The target is a GIY-YIG nuclease family protein from Moorena.

Target sequence: MSNFRQCSPYDLLALAVDEASEGRHAAALRYMTMAVERSKLPEYASDAQTFIRLHKATGNLVQSCLSSPEEENPARLYFILDKGRNAIRIGYTTNPNGNIRGLETKSVTTLELIKIIPGSAKMETEFHRKFQHLRISGEWFDATPEVMRYISSL

Starting minibinder sequence: ESPLEQLKKAIRKNKGPLAVKYIRLFAKNESVADDLSDLANIFRAKNELLRQKKKEGKLSPEAEKRLKELYEQQDKAIEKIGKKVEEKKQ

The predicted pose of the binder on its target:
């Protein structure tokens, strides 16, 4: 619809939220401004105070959602048990949803995610060094009781 | 799964644009204006602690407790908004 004279303040607010959700922030701001100006017209005057409260609250909430620190704590150290060979994988990822989500959603596997904690590449190196004598290959280590107890304490 | 549960998940995963998409459901409901303002304040306080944690690598035990409380308040606020929206539709 290109004719905005027919839009209520509430319609314009909804359009603003739609544009913001699509990343079109200049358009979102224009609709937010139009909504306030429309709310001042005589036909909306009796509802204007209520609308202004909703407009402010909606704008603040949208801004808070879009300014969230998305990378706040993406890095994870993870421990995956391979029950078939009694081995533990000690790995590090900055994309835990992409790299380890498959274990939680796959229907059949000998692999079990036993722990995931906030971590860093330095912590991964320290764990690999600590258990170097148990390394099978790559990031895989013998899942001895000592290793499993240590992981449980984390 | 309900749109309110999808909003909670989007917020917990810090998927801002997706969360805003679900906020659209409330944009025409003046009865939740104060509740949306409360949720915005909760989210702002939460974001401040999350930024501090990212900058410093960890939070004090008191700040971690406050962050946990803010997540609980967030979930309760979303549920309250959902009830008011459903009541108005009926």
């Amino acid at each position: 619809m290109s004719n905005f004279r027919q839009c209520s303040p509430y319609d314009l607010l909804a359009l603003a939220v739609d544009e913001a959700s699509e990343g079109r922030h200049a358009a979102a701001l224009r609709y937010m401004t139009m909504a306030v100006e429309r709310s001042k017209l005589p036909e909306y005057a009796s509802d204007a105070q209520t609308f202004i409260r909703l407009h402010k609250a909606t704008g603040n909430l949208v801004q808070s959602c879009l300014s969230s620190p998305e990378e706040e704590n993406p890095a994870r150290l993870y421990f995956i048990l391979d029950k078939g060979r009694n081995a533990i994988r000690i790995g590090y990822t900055t994309n835990p949803n992409g790299n380890i989500r498959g274990l939680e959603t796959k229907s059949v596997t000998t692999l079990e995610l036993i722990k995931i904690i906030p971590g860093s590449a330095k912590m991964e190196t320290e764990f690999h060094r600590k258990f170097q004598h148990l390394r099978i290959s790559g990031e895989w280590f013998d899942a001895t009781p000592e290793v499993m107890r240590y992981i449980s304490s984390l | 799964e309900s749109p309110l549960e999808q909003l909670k998940k989007a917020i917990r995963k810090n998927k801002g644009p997706l969360a805003v998409k679900y906020i659209r459901l409330f944009a025409k409901n003046e009865s939740v204006a104060d509740d949306l303002s409360d949720l915005a304040n909760i989210f702002r306080a939460k974001n401040e602690l999350l930024r501090q944690k990212k900058k410093e690598g960890k939070l004090s035990p008191e700040a971690e407790k406050r962050l946990k409380e803010l997540y609980e308040q967030q979930d309760k606020a979303i549920e309250k908004i959902g009830k008011k929206v459903e009541e108005k539709k009926q």

Nothing here was measured; all structures and outcomes are computed predictions.

The first step was F43N, in the binder's third helix, where the phenylalanine rested against the target's S64 and C65. With this replacement, the target was predicted to find the binder a far looser partner. The variant could not be placed reliably, so the cause was unclear, and the starting design remained the running best.

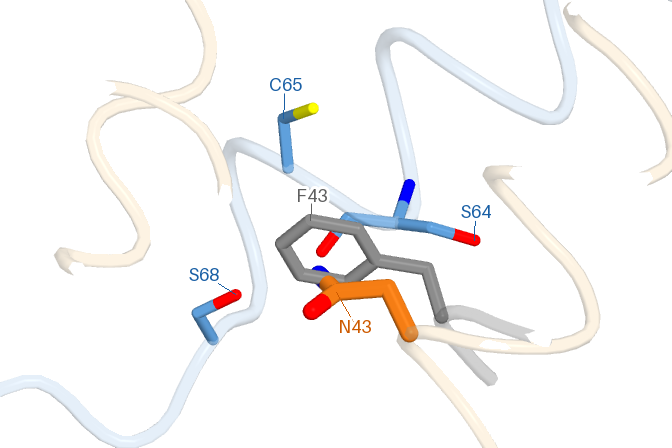
F43N, with the old side chain in gray, the new one in orange, and target residues S64, C65 and S68 in blue. Only one of the repeated predictions is pictured each time, with dashes for its possible hydrogen bonds; the discussion ignores those that don't recur across predictions.

K21M changed a lysine in the binder's second helix that only grazed the target's S21. By the model's reckoning, the variant was a much weaker binder than the running best. No dependable binding geometry emerged, and the lysine's faint contact did not explain so large a drop.

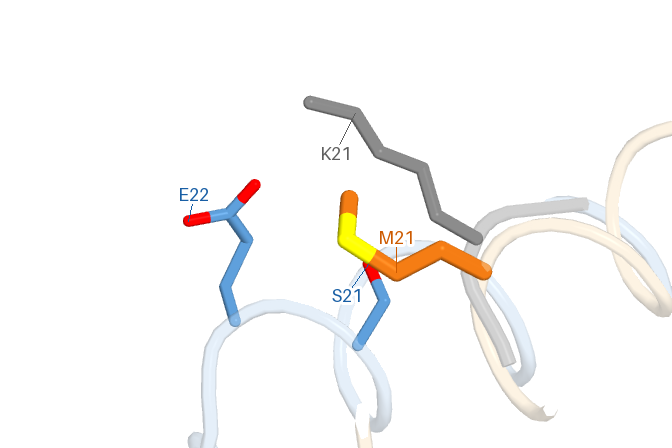
K21M beside target residues S21 and E22.

P17F replaced a second-helix proline that leaned on the target's L66. Once it was in the sequence, predicted affinity was lower. The new contacts were uncertain, but a bulky aromatic ring may have been hard to accommodate where the compact proline had been.

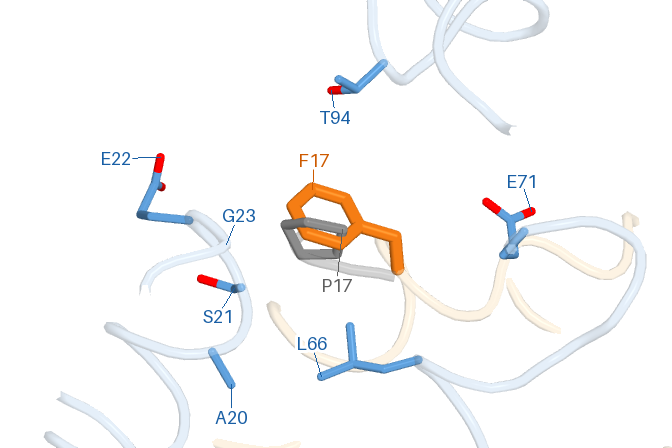
P17F with target residues including A20, S21 and L66.

V20A shortened a second-helix valine nestled among the target's A20, S21, V62 and L66. Computed engagement of the target fell sharply relative to the running best. The model settled on no clear arrangement. Alanine lacks valine's two branching methyl groups and probably left this largely nonpolar patch underfilled.

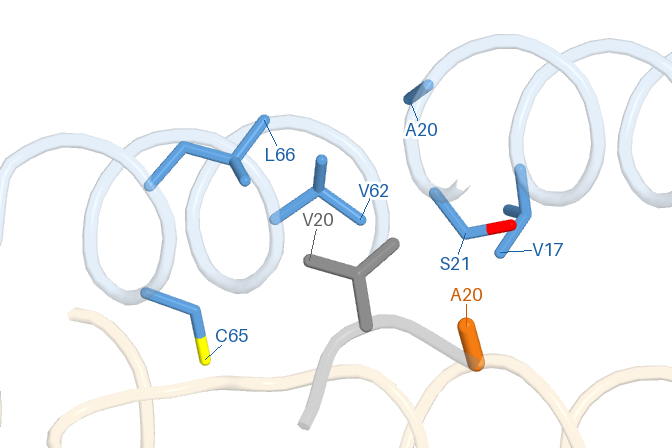
V20A among target residues including A20, S21, V62 and L66.

I11Y altered the binder's first helix, at an isoleucine with no consistent target contact. It made for a far worse binder in the prediction. Its placement was doubtful, though one possibility is that the rigid, bulky tyrosine disturbed how the binder's own helices fitted together.

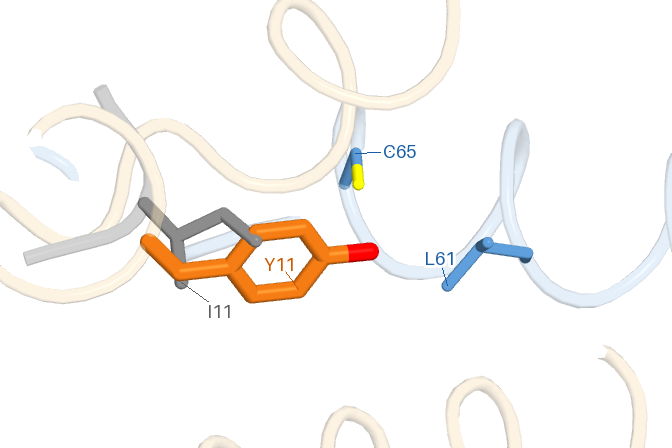
I11Y near target residues L61 and C65.

N14K swapped a binder loop asparagine that lay against the target's E70. Carrying it, the binder was expected to attach much less firmly. A lysine near a glutamate might suggest a salt bridge, but no trustworthy complex supported one. Perhaps the loop depended on asparagine's ability to adopt unusual backbone angles.

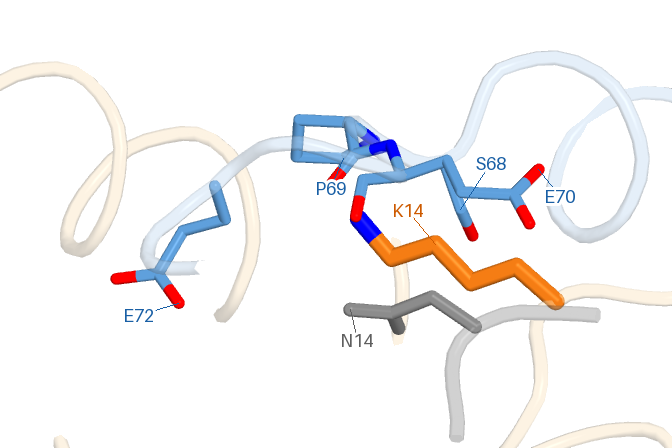
N14K alongside target residues S68, P69, E70 and E72.

K28F replaced a binder loop lysine that touched the target's Y10 and formed a salt bridge with its D11. The target was predicted to find this about as tight a partner as before, and the replacement was not kept. The ring settled against target residues L13, A14, V17 and L54, while the binder's A27 lost its hold on L13 and A14. The new hydrophobic packing seems to have roughly paid for what was lost.

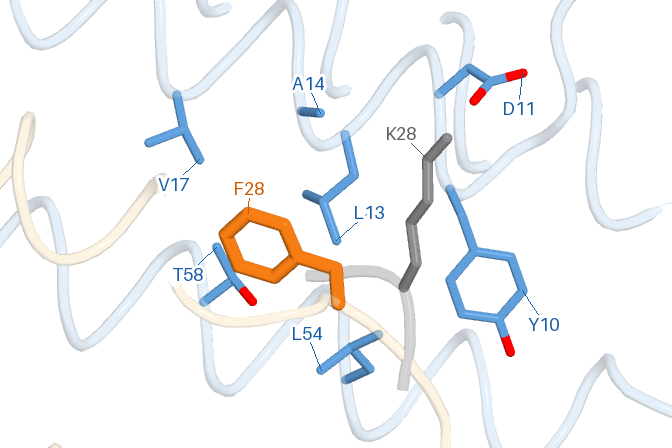
K28F with target residues including Y10, D11, L13, A14, V17 and L54.

R24M removed a second-helix arginine that stretched across the target's A14, V17 and D18, pairing its charge with D18. The model rated the variant far weaker than the running best. It yielded no reliable bound structure, so the contacts could not show whether the missing charge was responsible.

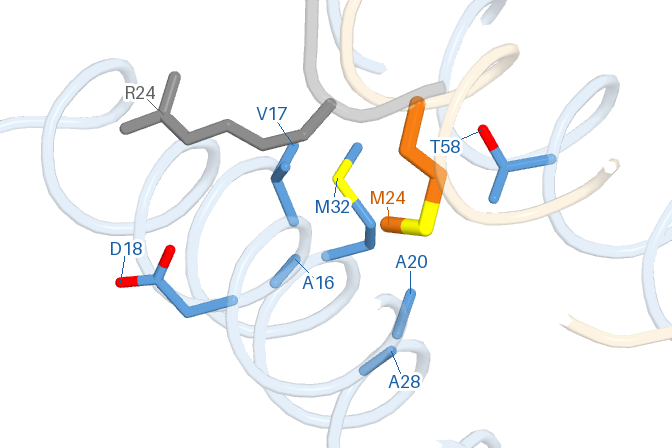
R24M with target residues including V17, D18 and A20.

L50E put a glutamate in the binder's third helix, where leucine had covered the target's P69. With it in the sequence, computed affinity was much lower. The binding mode was unresolved, but a charged carboxylate was probably a poor substitute for leucine against a nonpolar proline ring.

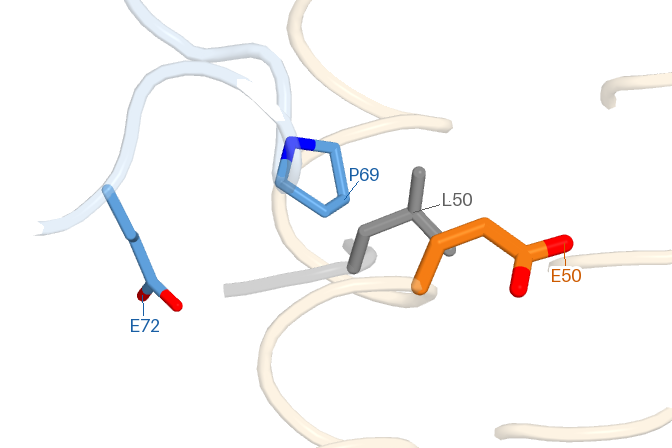
L50E beside target residues P69 and E72.

I11M returned to the first-helix isoleucine that had no lasting contact with the target. Predicted engagement improved greatly, and this variant became the running best. The methionine only brushed the target's L61 and C65, but the binder's I23 gained contact with target V62, and its F43 with target S68. A flexible nonpolar chain may have helped nearby residues settle in a way that the stiff tyrosine could not.

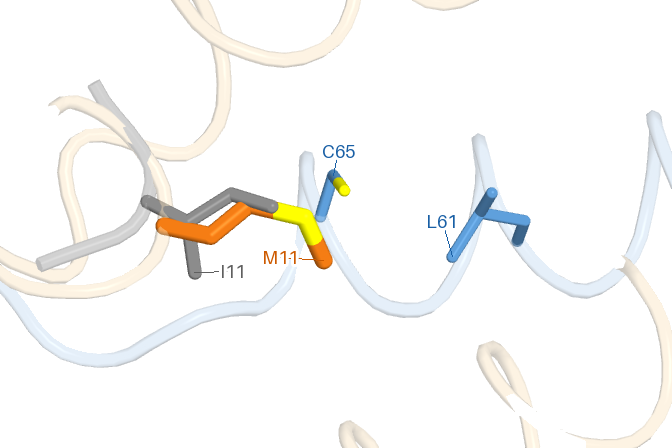
I11M near target residues L61 and C65.

With I11M carried forward, I23K changed a second-helix isoleucine that pressed against the target's L61 and V62. This made for a far worse predicted binder. No convincing fit was found, plausibly because lysine would have buried an unpaired charge against hydrophobic side chains.

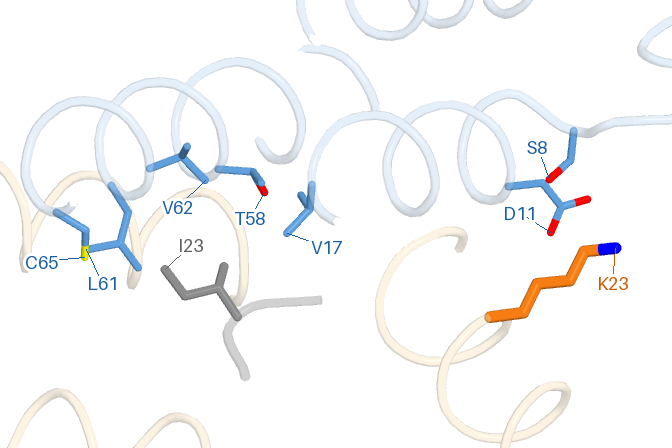
I23K with target residues including L61, V62 and C65.

R44W replaced a third-helix arginine that just skimmed the target's N60 and S64. The binder was expected to attach about as firmly as before, and arginine stayed. Tryptophan made only glancing contact with target S64, suggesting that the position was too peripheral for a large ring to help.

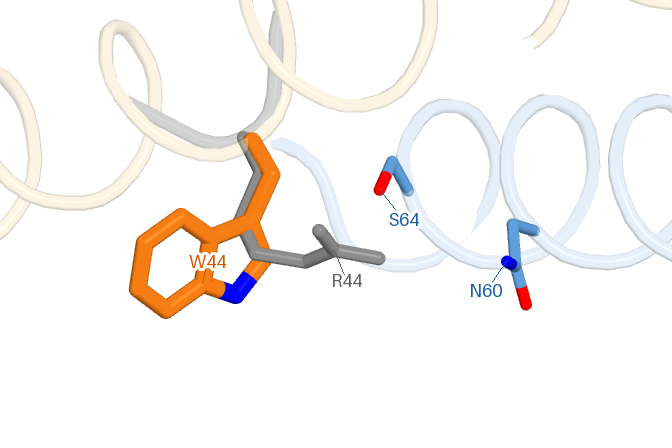
R44W beside target residues N60 and S64.

A27L enlarged a binder loop alanine tucked against the target's L13 and A14. In the model, the target found this a much looser partner. Where the variant sat was uncertain. Leucine suits nonpolar neighbours chemically, but there was probably room for little more than a methyl group.

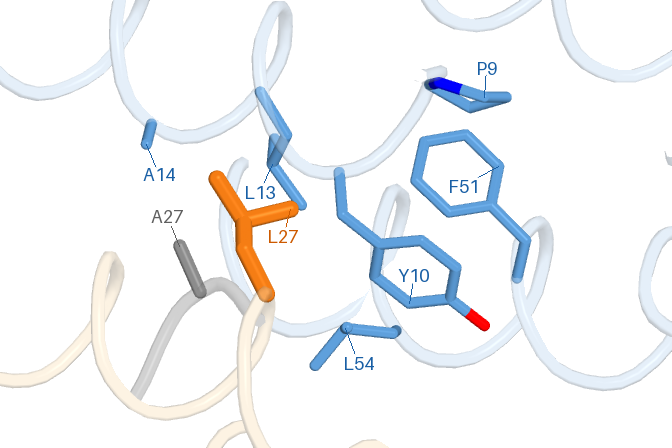
A27L among target residues including Y10, L13, A14 and L54.

The next step tried F43N on the I11M background, where the phenylalanine touched the target's S64, C65 and S68. By the model's reckoning, it bound more strongly, and I11M+F43N became the running best. The asparagine lay against target S64 and hydrogen-bonded to both its backbone and its side chain. Meanwhile, the binder's I23, R24 and A27 lost contact with the target's V62, A14 and L13, respectively. Since the same replacement had fared badly in the starting design, these hydrogen bonds probably paid off only once the binder's M11 had steadied the interface.

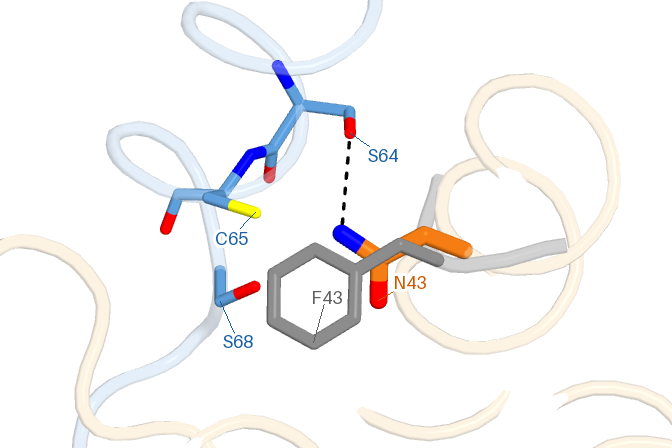
F43N beside target residues S64, C65 and S68.

Built on I11M+F43N, P17Q revisited the binder proline resting on the target's L66. Predicted affinity was essentially unchanged, so proline was retained. Glutamine hydrogen-bonded to the backbone of target A20 and S21, and the binder's I23 and A27 regained target V62 and L13. Unlike phenylalanine, it could apparently offset the lost packing with polar contacts, although the two were tested on different backgrounds.

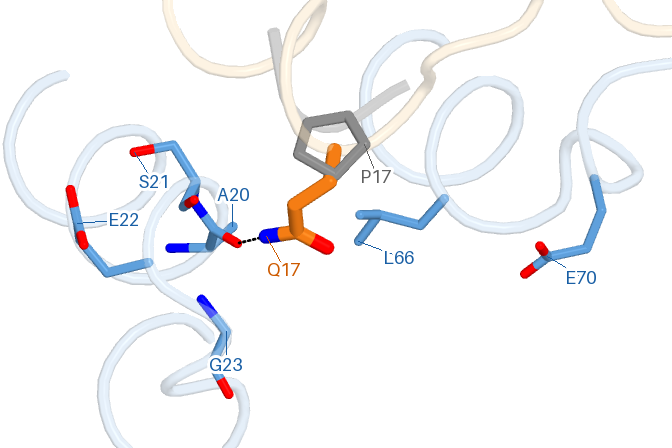
P17Q with target residues including A20, S21 and L66.

K28M exchanged the loop lysine that still touched the target's Y10 and paired with its D11. Modelled engagement was comparable to that of the running best, which stayed in place. Methionine reached the target's L13 and A14 instead, seemingly trading a salt bridge for nonpolar contact much as phenylalanine had.

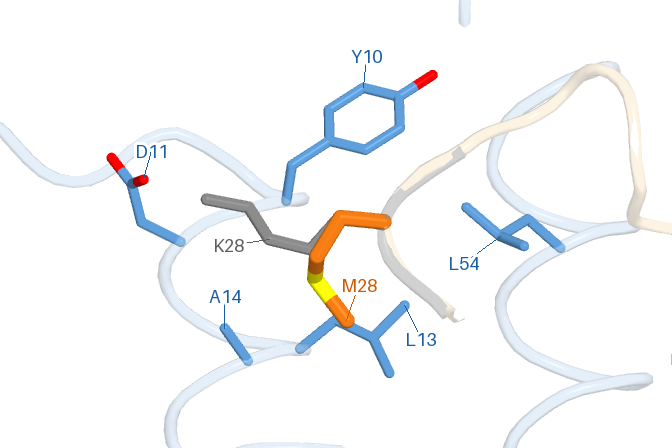
K28M with target residues Y10, D11, L13, A14 and L54.

R24E reversed the charge of the binder arginine that lay on the target's V17 and formed a salt bridge with its D18. It made for about as good a predicted binder and was not adopted. Glutamate contacted target A14, V17 and D18 despite the like charge on D18, and the binder's A27 recovered target L13. The salt bridge therefore looked dispensable here. R24M had been tried on the starting design, which may have been less forgiving.

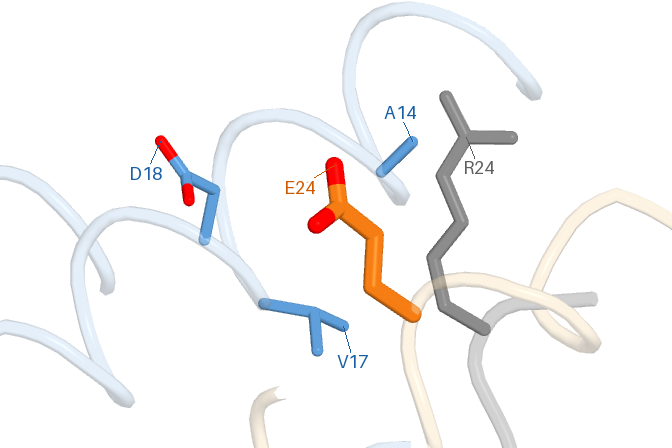
R24E beside target residues A14, V17 and D18.

K28V put valine in place of the loop lysine that met the target's Y10 and D11. Carrying it, the binder was predicted to attach far less firmly. Valine kept no stable contact with the target, and the binder's R24 lost its packing against target D18. It was probably too short to reach the nonpolar patch that had compensated phenylalanine and methionine.

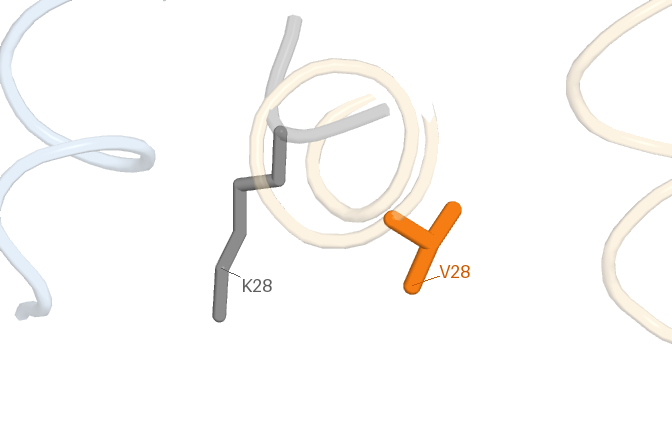
K28V, with no target residue close enough to be drawn.

The best design overall was I11M+F43N, predicted to bind far better than the start, with a confidently modelled interface.

Its sequence: ESPLEQLKKAMRKNKGPLAVKYIRLFAKNESVADDLSDLANINRAKNELLRQKKKEGKLSPEAEKRLKELYEQQDKAIEKIGKKVEEKKQ

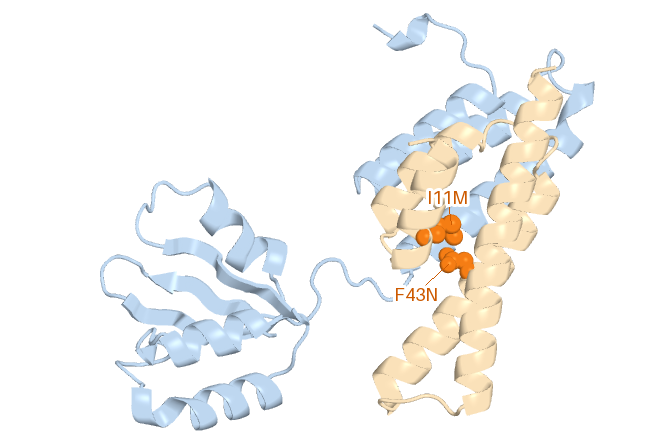
The whole final complex, with the target in pale blue, the binder in pale orange, and the I11M+F43N side chains as orange spheres.

For this target, the predictions favored a snug nonpolar core: binder V20 against the target's V17, A20, V62 and L66, and binder I23, L36, L39 and A40 around target L61. They also favored leucine at binder position 50 over target P69, a small side chain at 27, and a flexible methionine at 11. With that methionine present, asparagine was preferred at 43, joining the binder's N47 and R51 in hydrogen bonds to the target's S64, S67 and S68.

Binder R24, K28 and D34 formed salt bridges with target D18, D11 and R53, but charge appeared negotiable at the first two. Position 24 accepted glutamate in the best design, and 28 accepted nonpolar side chains long enough to reach the target. The predictions argued against charge at binder positions 23 and 50, shorter side chains at 20 and 28, extra bulk at 27, and the aromatic rings tried at 11 and 17. At least in the starting design, they also disfavored N14K, K21M and R24M.